# Nanobody substitutions against a PcfJ domain-containing protein from Mannheimia haemolytica

Target sequence: MMRLTKHFYLLSTSWSSPIDICYINEIEFQPLTTGQMLFDEGQRMRHCIFTYIDICSEGRYLAFSVKIANESATLGLIKHRGNWKIEQFRYACNIAVCEPMILAAAQKLCKLLNKQSALPQN

Starting nanobody, numbered sequentially like the target: QVQLQESGGGLVQAGGSLRLSCAASGSTISDYNLGWYRQAPGKLRELVAAISRYGITFYADSVKGRFTISRDNAKNTVYLQMNSLKAEDTAVYYCNADYLSPGRHEDYWGQGTQVTVSS

This is the structural model for those sequences.
């Protein structure tokens, strides 16, 4: 009972993303905004991103499902002192994304998020 | 710094059971997310099971209902109980400890233990 209740609560937890699905250099960045989305990403990509649900719900981490032509990756951004930074960027099975053009797209996403954070919000 | 040491691997017949242990030293694991990964010959390393620092568990679909991850913080140890073993479970199994906070990410791996399931 308690474990099932905890599991259900975490999967149903949601948080907002400052940005919706976007495309940078023809790379799709889909924000993952629920515990269920993180769980499903971990299943599909064979990694443990769902263990970060709590830091995501606190607004300190934001994960994206990333599509790059025929590949998929997971991007994790961490908020440190008010600024988003790339924390991890991995293909399936935790293989690091190293391609300069793809990394540049992720950096551009960080700049968009940091620019939006500097604006007044209602 | 955390050092991780796996034990409990070996040869087992299909349908059998094994219990893997991973003893940690150098620091307590209570604040760490813990996991078991496996790598078969010619394949990429994949997550098998994970348990968060709050005790929330995850299992890959291929092992659900057969494997159970648990942690014993008093013994600084994480376990993987593997039941109803199949040939497809043959792999080197690795223990992982992960800690993420703003400005710090610690990720530790054991050396691995071989599990071989004979038909």

All structures here are modeled, so read every effect on binding as a prediction, not a measurement.

## Design 1

The binder changes phenylalanine 58 to tyrosine and leucine 100 to alanine. In CDR2, Phe58 packs against target Phe39, Gly42, Gln43 and Phe50; in CDR3, Leu100 meets target Tyr52, Tyr61, Ile78 and Glu87. Is binding tighter or looser?

Prediction: Looser, so the starting nanobody remains the working design. No reliable pose emerges. The added hydroxyl may suit a largely nonpolar patch poorly, or alanine may leave a gap.

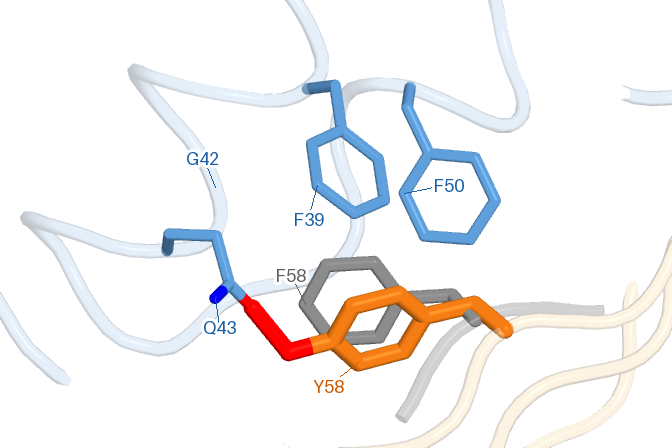
Phenylalanine 58 to tyrosine beside target Phe39 and Phe50, with the old side chain gray, the new one orange and target residues blue. Only one of the repeated predictions is pictured each time, with dashes for its possible hydrogen bonds; the text goes by what most predictions agree on, which may be fewer bonds.

## Design 2

The substitutions are tyrosine 54 to lysine in CDR2 and aspartate 98 to phenylalanine in CDR3. Tyr54 touches and hydrogen-bonds to target Asp54, while Asp98 hydrogen-bonds to target Tyr52. What happens to affinity?

Prediction: It falls, and both are dropped. The binder's placement is uncertain. Lysine could complement the target's aspartate, but phenylalanine cannot keep Asp98's hydrogen bond.

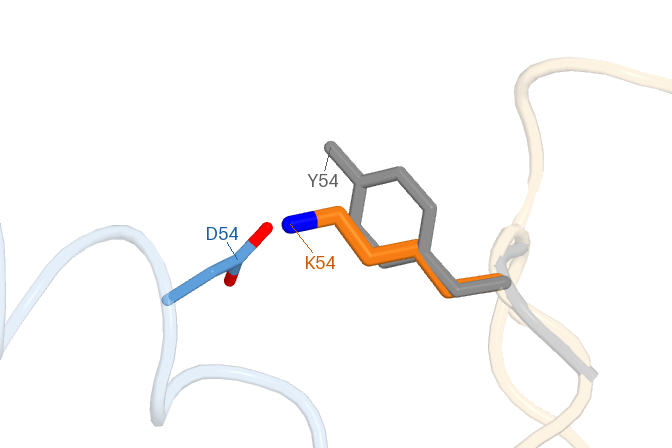
Tyrosine 54 to lysine near target Asp54, overlaid on the earlier pose.

## Design 3

This design changes leucine 100 to tryptophan and proline 102 to glutamine. Leu100 lies against the target's Tyr52 patch, and Pro102 against target Arg60. Does it outperform the working design?

Prediction: No, it underperforms and is set aside. With no trustworthy pose, crowding by tryptophan and a floppier CDR3 are only possible explanations.

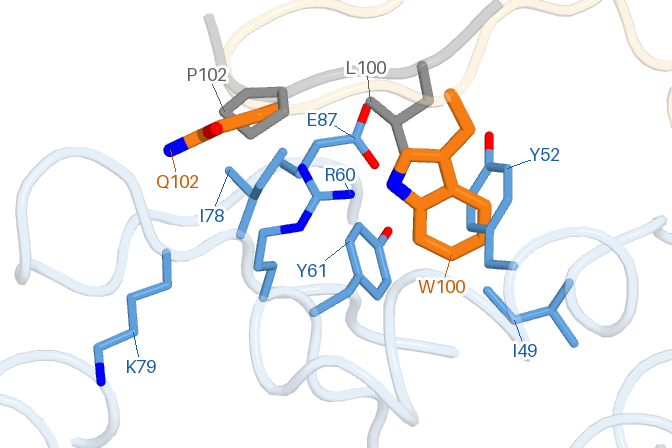
Leucine 100 to tryptophan and proline 102 to glutamine near target Tyr52, Arg60 and Tyr61, overlaid on the earlier pose.

## Design 4

Next come leucine 100 to serine and glycine 103 to asparagine. Leu100 fills the Tyr52 patch of the target, whereas Gly103 only grazes target His80. Does the complex strengthen or weaken?

Prediction: It weakens, and neither is kept. The modeled arrangement is unreliable. Small, polar serine probably cannot replace leucine's hydrophobic packing.

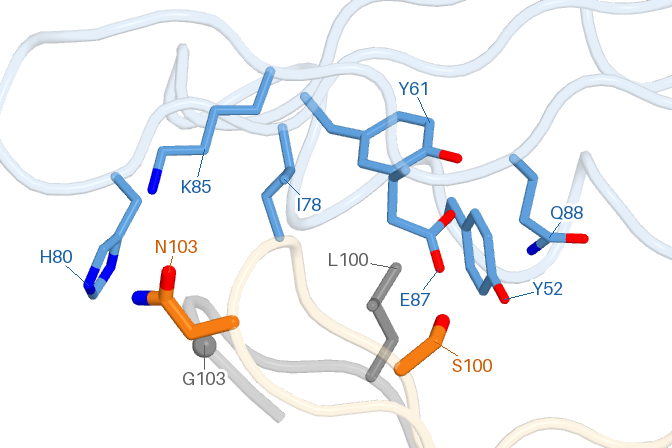
Leucine 100 to serine and glycine 103 to asparagine near target Tyr52, Ile78 and His80, overlaid on the earlier pose.

## Design 5

Here the substitutions are phenylalanine 58 to tyrosine and arginine 104 to serine. Phe58 rests on target Phe39 and Phe50; Arg104, in CDR3, has no consistent contact. Is the target held more firmly?

Prediction: No, less firmly, and the working design stands. The pose is doubtful. Tyrosine is the likelier culprit, though Arg104 could matter indirectly.

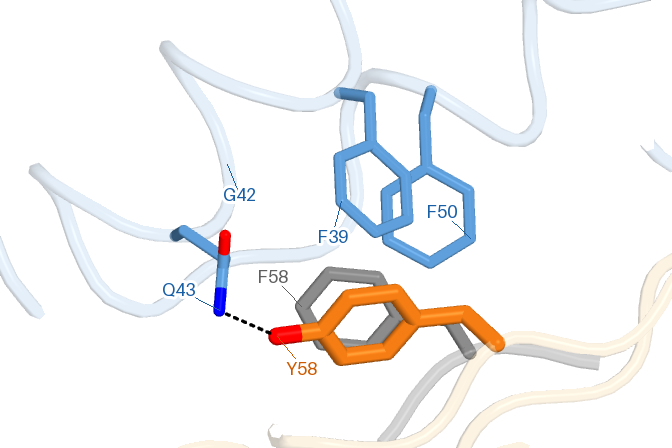
Phenylalanine 58 to tyrosine among target Phe39, Gly42, Gln43 and Phe50.

## Design 6

CDR2 receives glycine 55 to threonine and phenylalanine 58 to leucine. Gly55 has no lasting contact, while Phe58 covers the target's Phe39 patch. Is binding tighter or looser?

Prediction: Tighter, making this the working design. Leu58 keeps the same partners, and Thr55 brushes target Arg3 and His7. Binder Tyr54 gains packing on target Leu10, and binder Ile56 on target Phe39; framework Leu44 and Glu46 stop packing on target Cys93 and Arg46, respectively. Together, the substitutions may let CDR2 settle more snugly.

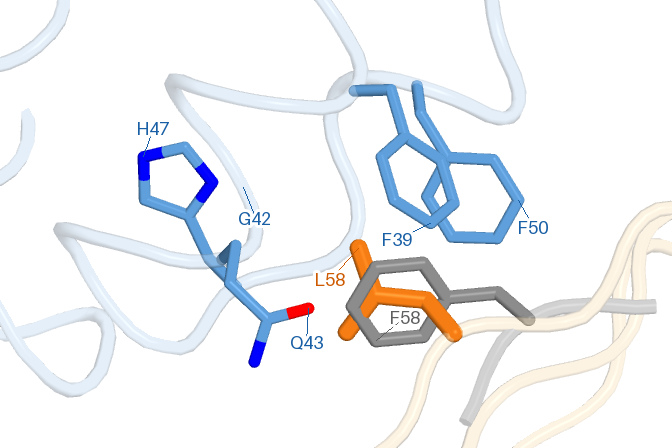
Phenylalanine 58 to leucine beside target Phe39, His47 and Phe50.

## Design 7

The binder changes isoleucine 56 to serine and leucine 58 to asparagine. Ile56 contacts target His7, Leu10, Leu11, Phe39 and Phe50, sharing those phenylalanines with Leu58. What happens to affinity?

Prediction: It drops, so Design 6 stays. No convincing pose is found. Polar side chains probably cover this greasy surface poorly.

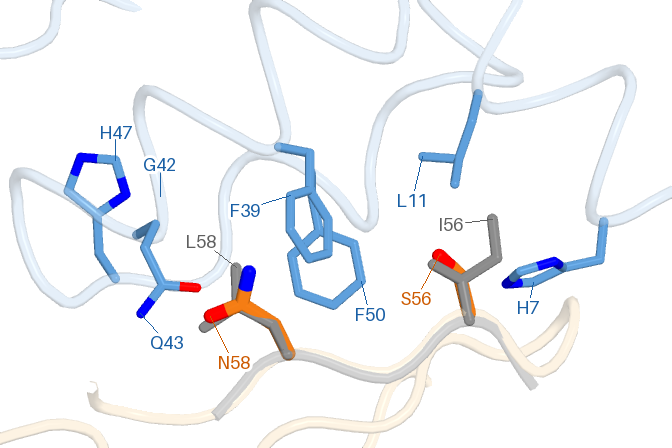
Isoleucine 56 to serine and leucine 58 to asparagine near target His7, Phe39 and Phe50, overlaid on the earlier pose.

## Design 8

CDR2 takes tyrosine 54 to arginine and tyrosine 59 to serine. Tyr54 now touches target Lys6, Leu10 and Asp54, hydrogen-bonding to the last. Tyr59 makes a backbone hydrogen bond with target Gln43. Does this outperform the working design?

Prediction: Yes, and both carry forward. Arg54 gives up target Lys6 but packs on Leu10 and forms a salt bridge with Asp54; Ser59 preserves the backbone bond. Charge pairing plausibly helps. If so, lysine's loss in Design 2 may reflect its shorter reach or the accompanying substitution.

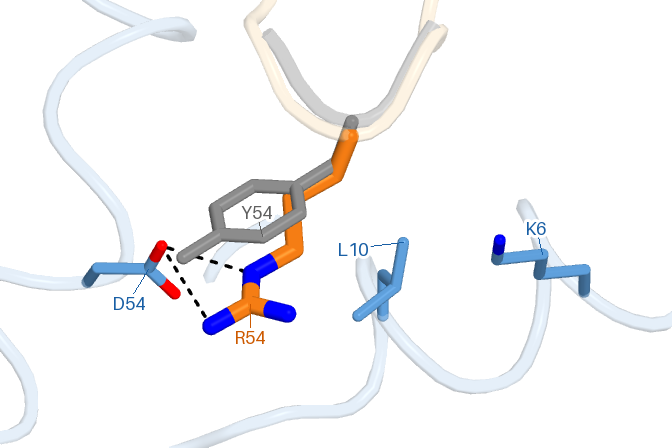
Tyrosine 54 to arginine near target Lys6, Leu10 and Asp54.

## Design 9

The substitutions are alanine 50 to leucine and leucine 100 to methionine. Ala50, in CDR2, sits against target Phe50; Leu100's patch now includes target Ile55. Does the complex strengthen or weaken?

Prediction: It weakens greatly, leaving Design 8 in place. The pose is unresolved. Position 50 may lack room for leucine, or flexible methionine may pack less well.

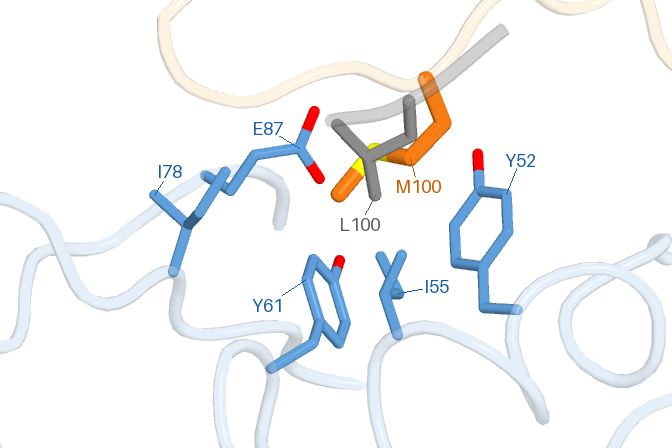
Leucine 100 to methionine among target Tyr52, Ile55, Tyr61 and Ile78.

## Design 10

This design changes serine 59 to histidine and serine 101 to leucine. Ser59 bonds through its backbone to target Gln43, while Ser101, in CDR3, skims target Ile55 and Ile78. Is the target held more firmly?

Prediction: No, less firmly, so both are discarded. His59 retains the bond, and Leu101 only grazes target Ile78. Binder Tyr37 gains a hydrogen bond to target Asn94, while binder Pro102 leaves target Arg60. These shifts do not clearly explain the result.

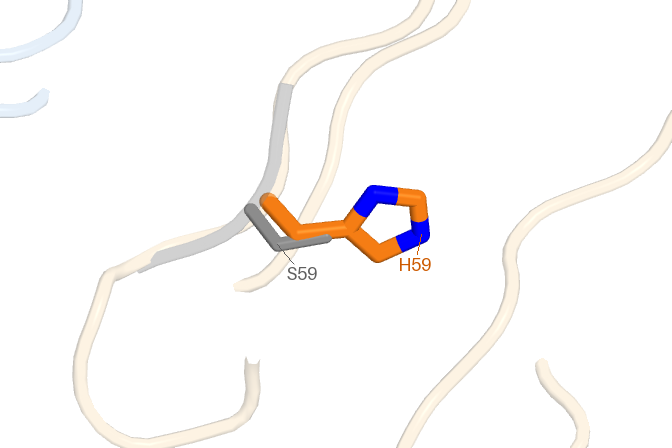
Serine 59 to histidine, with no target residue near enough to draw.

## Design 11

CDR3 receives aspartate 98 to glutamate and leucine 100 to phenylalanine. Asp98 hydrogen-bonds to target Tyr52, which Leu100 also touches. Is binding tighter or looser?

Prediction: Much looser, and neither is adopted. There is no dependable pose. Both replacements are larger and may overfill the space around that tyrosine.

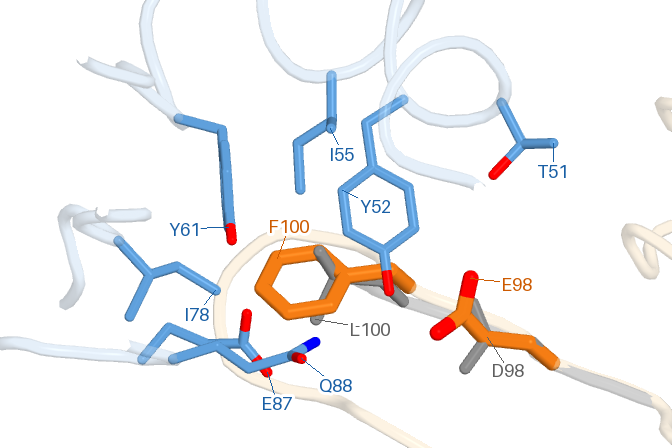
Aspartate 98 to glutamate and leucine 100 to phenylalanine near target Tyr52, Tyr61 and Glu87, overlaid on the earlier pose.

## Design 12

Next are leucine 58 to tyrosine and leucine 100 to alanine. These leucines occupy the target's Phe39 and Tyr52 patches, respectively. What happens to affinity?

Prediction: It falls sharply; Design 8 remains. As in Design 1, the placement is uncertain, and both hydrophobic contacts may be disturbed.

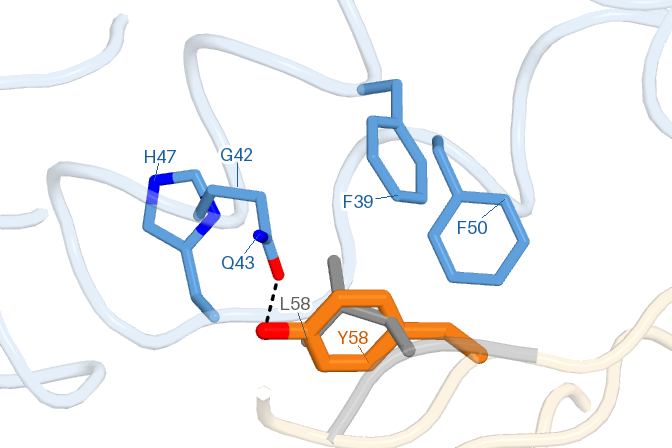
Leucine 58 to tyrosine beside target Phe39, Gln43 and Phe50.

## Design 13

The binder changes isoleucine 56 to leucine and histidine 105 to arginine. Ile56 spans target His7, Leu10, Leu11, Phe39 and Phe50; His105, in CDR3, hydrogen-bonds to target Glu87. Does this outperform the working design?

Prediction: Yes, by a large margin, and it becomes the working design. Leu56 leaves the target's leucines, keeps its other partners and adds a backbone hydrogen bond with target His7. Arg105 forms a salt bridge with target Glu87 and a hydrogen bond to target Tyr52. Framework Lys64 also bonds to target Gln43. The new polar contacts likely help, though neither substitution is tested alone.

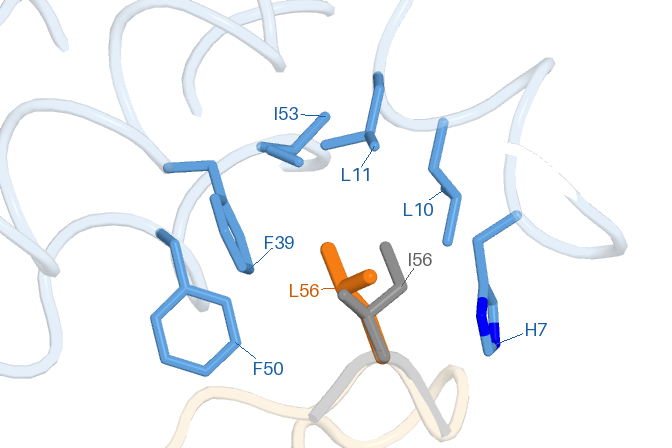
Isoleucine 56 to leucine near target His7, Phe39 and Phe50.

## Design 14

The substitutions are leucine 56 to asparagine and leucine 100 to isoleucine. Leu56 contacts target His7, Phe39 and Phe50, while Leu100 occupies the target's Tyr52 patch. Does the complex strengthen or weaken?

Prediction: It weakens greatly, so Design 13 stays. Ile100 keeps the same partners, but Asn56 touches only target Leu10. Binder Arg54, Thr55 and Leu58 lose links to target Leu10, His7 and Gly42, respectively, despite framework gains at target Arg46 and Cys93. This suggests that CDR2 is unseated.

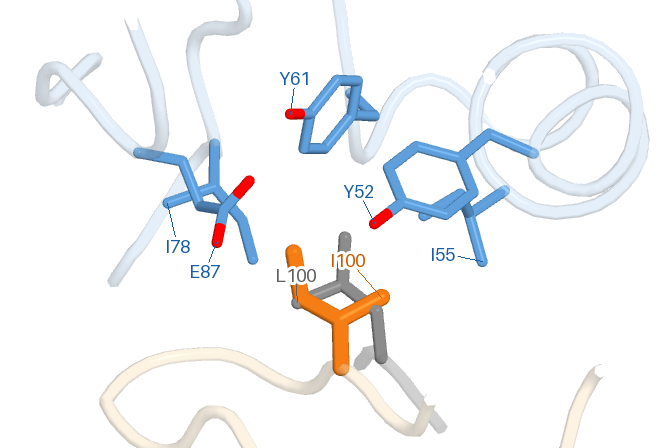
Leucine 100 to isoleucine among target Tyr52, Tyr61, Ile78 and Glu87.

## Design 15

This design changes asparagine 33 to valine in CDR1 and serine 52 to leucine in CDR2. Both original residues touch target Thr51, and Asn33 hydrogen-bonds to its side chain and backbone. Is the target held more firmly?

Prediction: No, far less firmly, and both are dropped. No credible pose results. Valine cannot supply those bonds, and leucine may crowd the site.

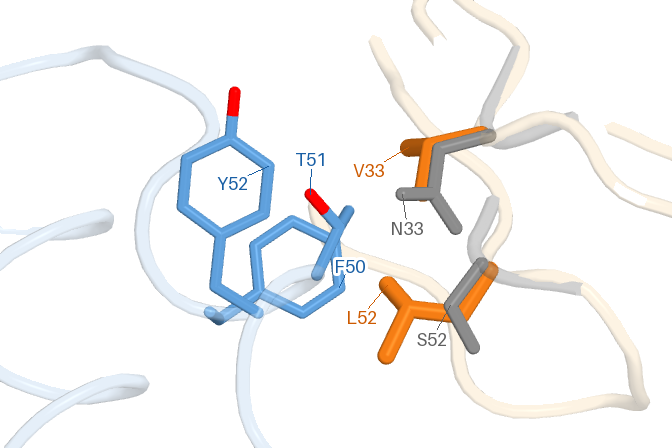
Asparagine 33 to valine and serine 52 to leucine around target Thr51, overlaid on the earlier pose.

## What the target wants

Design 13 is the best overall, with a confidently modeled interface and far stronger predicted binding than the start. It carries Arg54, Thr55, Leu56, Leu58, Ser59 and Arg105.

Final sequence: QVQLQESGGGLVQAGGSLRLSCAASGSTISDYNLGWYRQAPGKLRELVAAISRRTLTLSADSVKGRFTISRDNAKNTVYLQMNSLKAEDTAVYYCNADYLSPGRREDYWGQGTQVTVSS

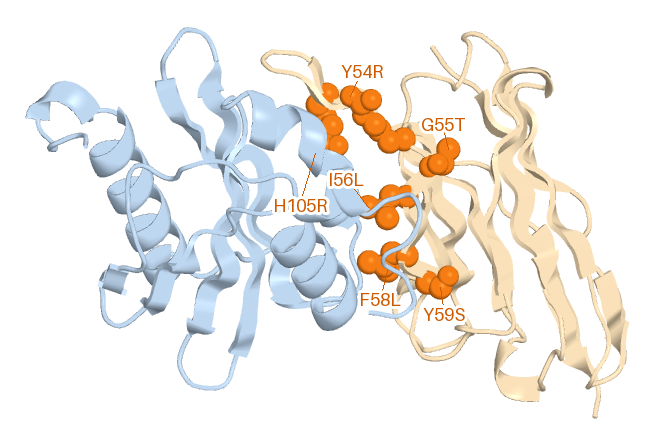
The final complex, with the target pale blue, the binder pale orange and side chains changed from the start as orange spheres.

Because substitutions came in pairs, individual preferences are inferred. The predictions favor leucines at binder positions 56 and 58 against target Phe39 and Phe50, and at 100 against target Tyr52, Tyr61 and Ile78. They also favor arginines at binder positions 54 and 105, opposite target Asp54 and Glu87.

Around these, they favor keeping polar partners: binder Asn33 for target Thr51, Thr55 for target His7, and Asp98 for target Tyr52. Binder position 59 reaches target Gln43 by a backbone bond, so serine suffices.

The predictions argue against added bulk at binder positions 50 and 52, polar residues at 56, and tyrosine or asparagine at 58. Every design that replaces binder Leu100 is predicted to bind less well.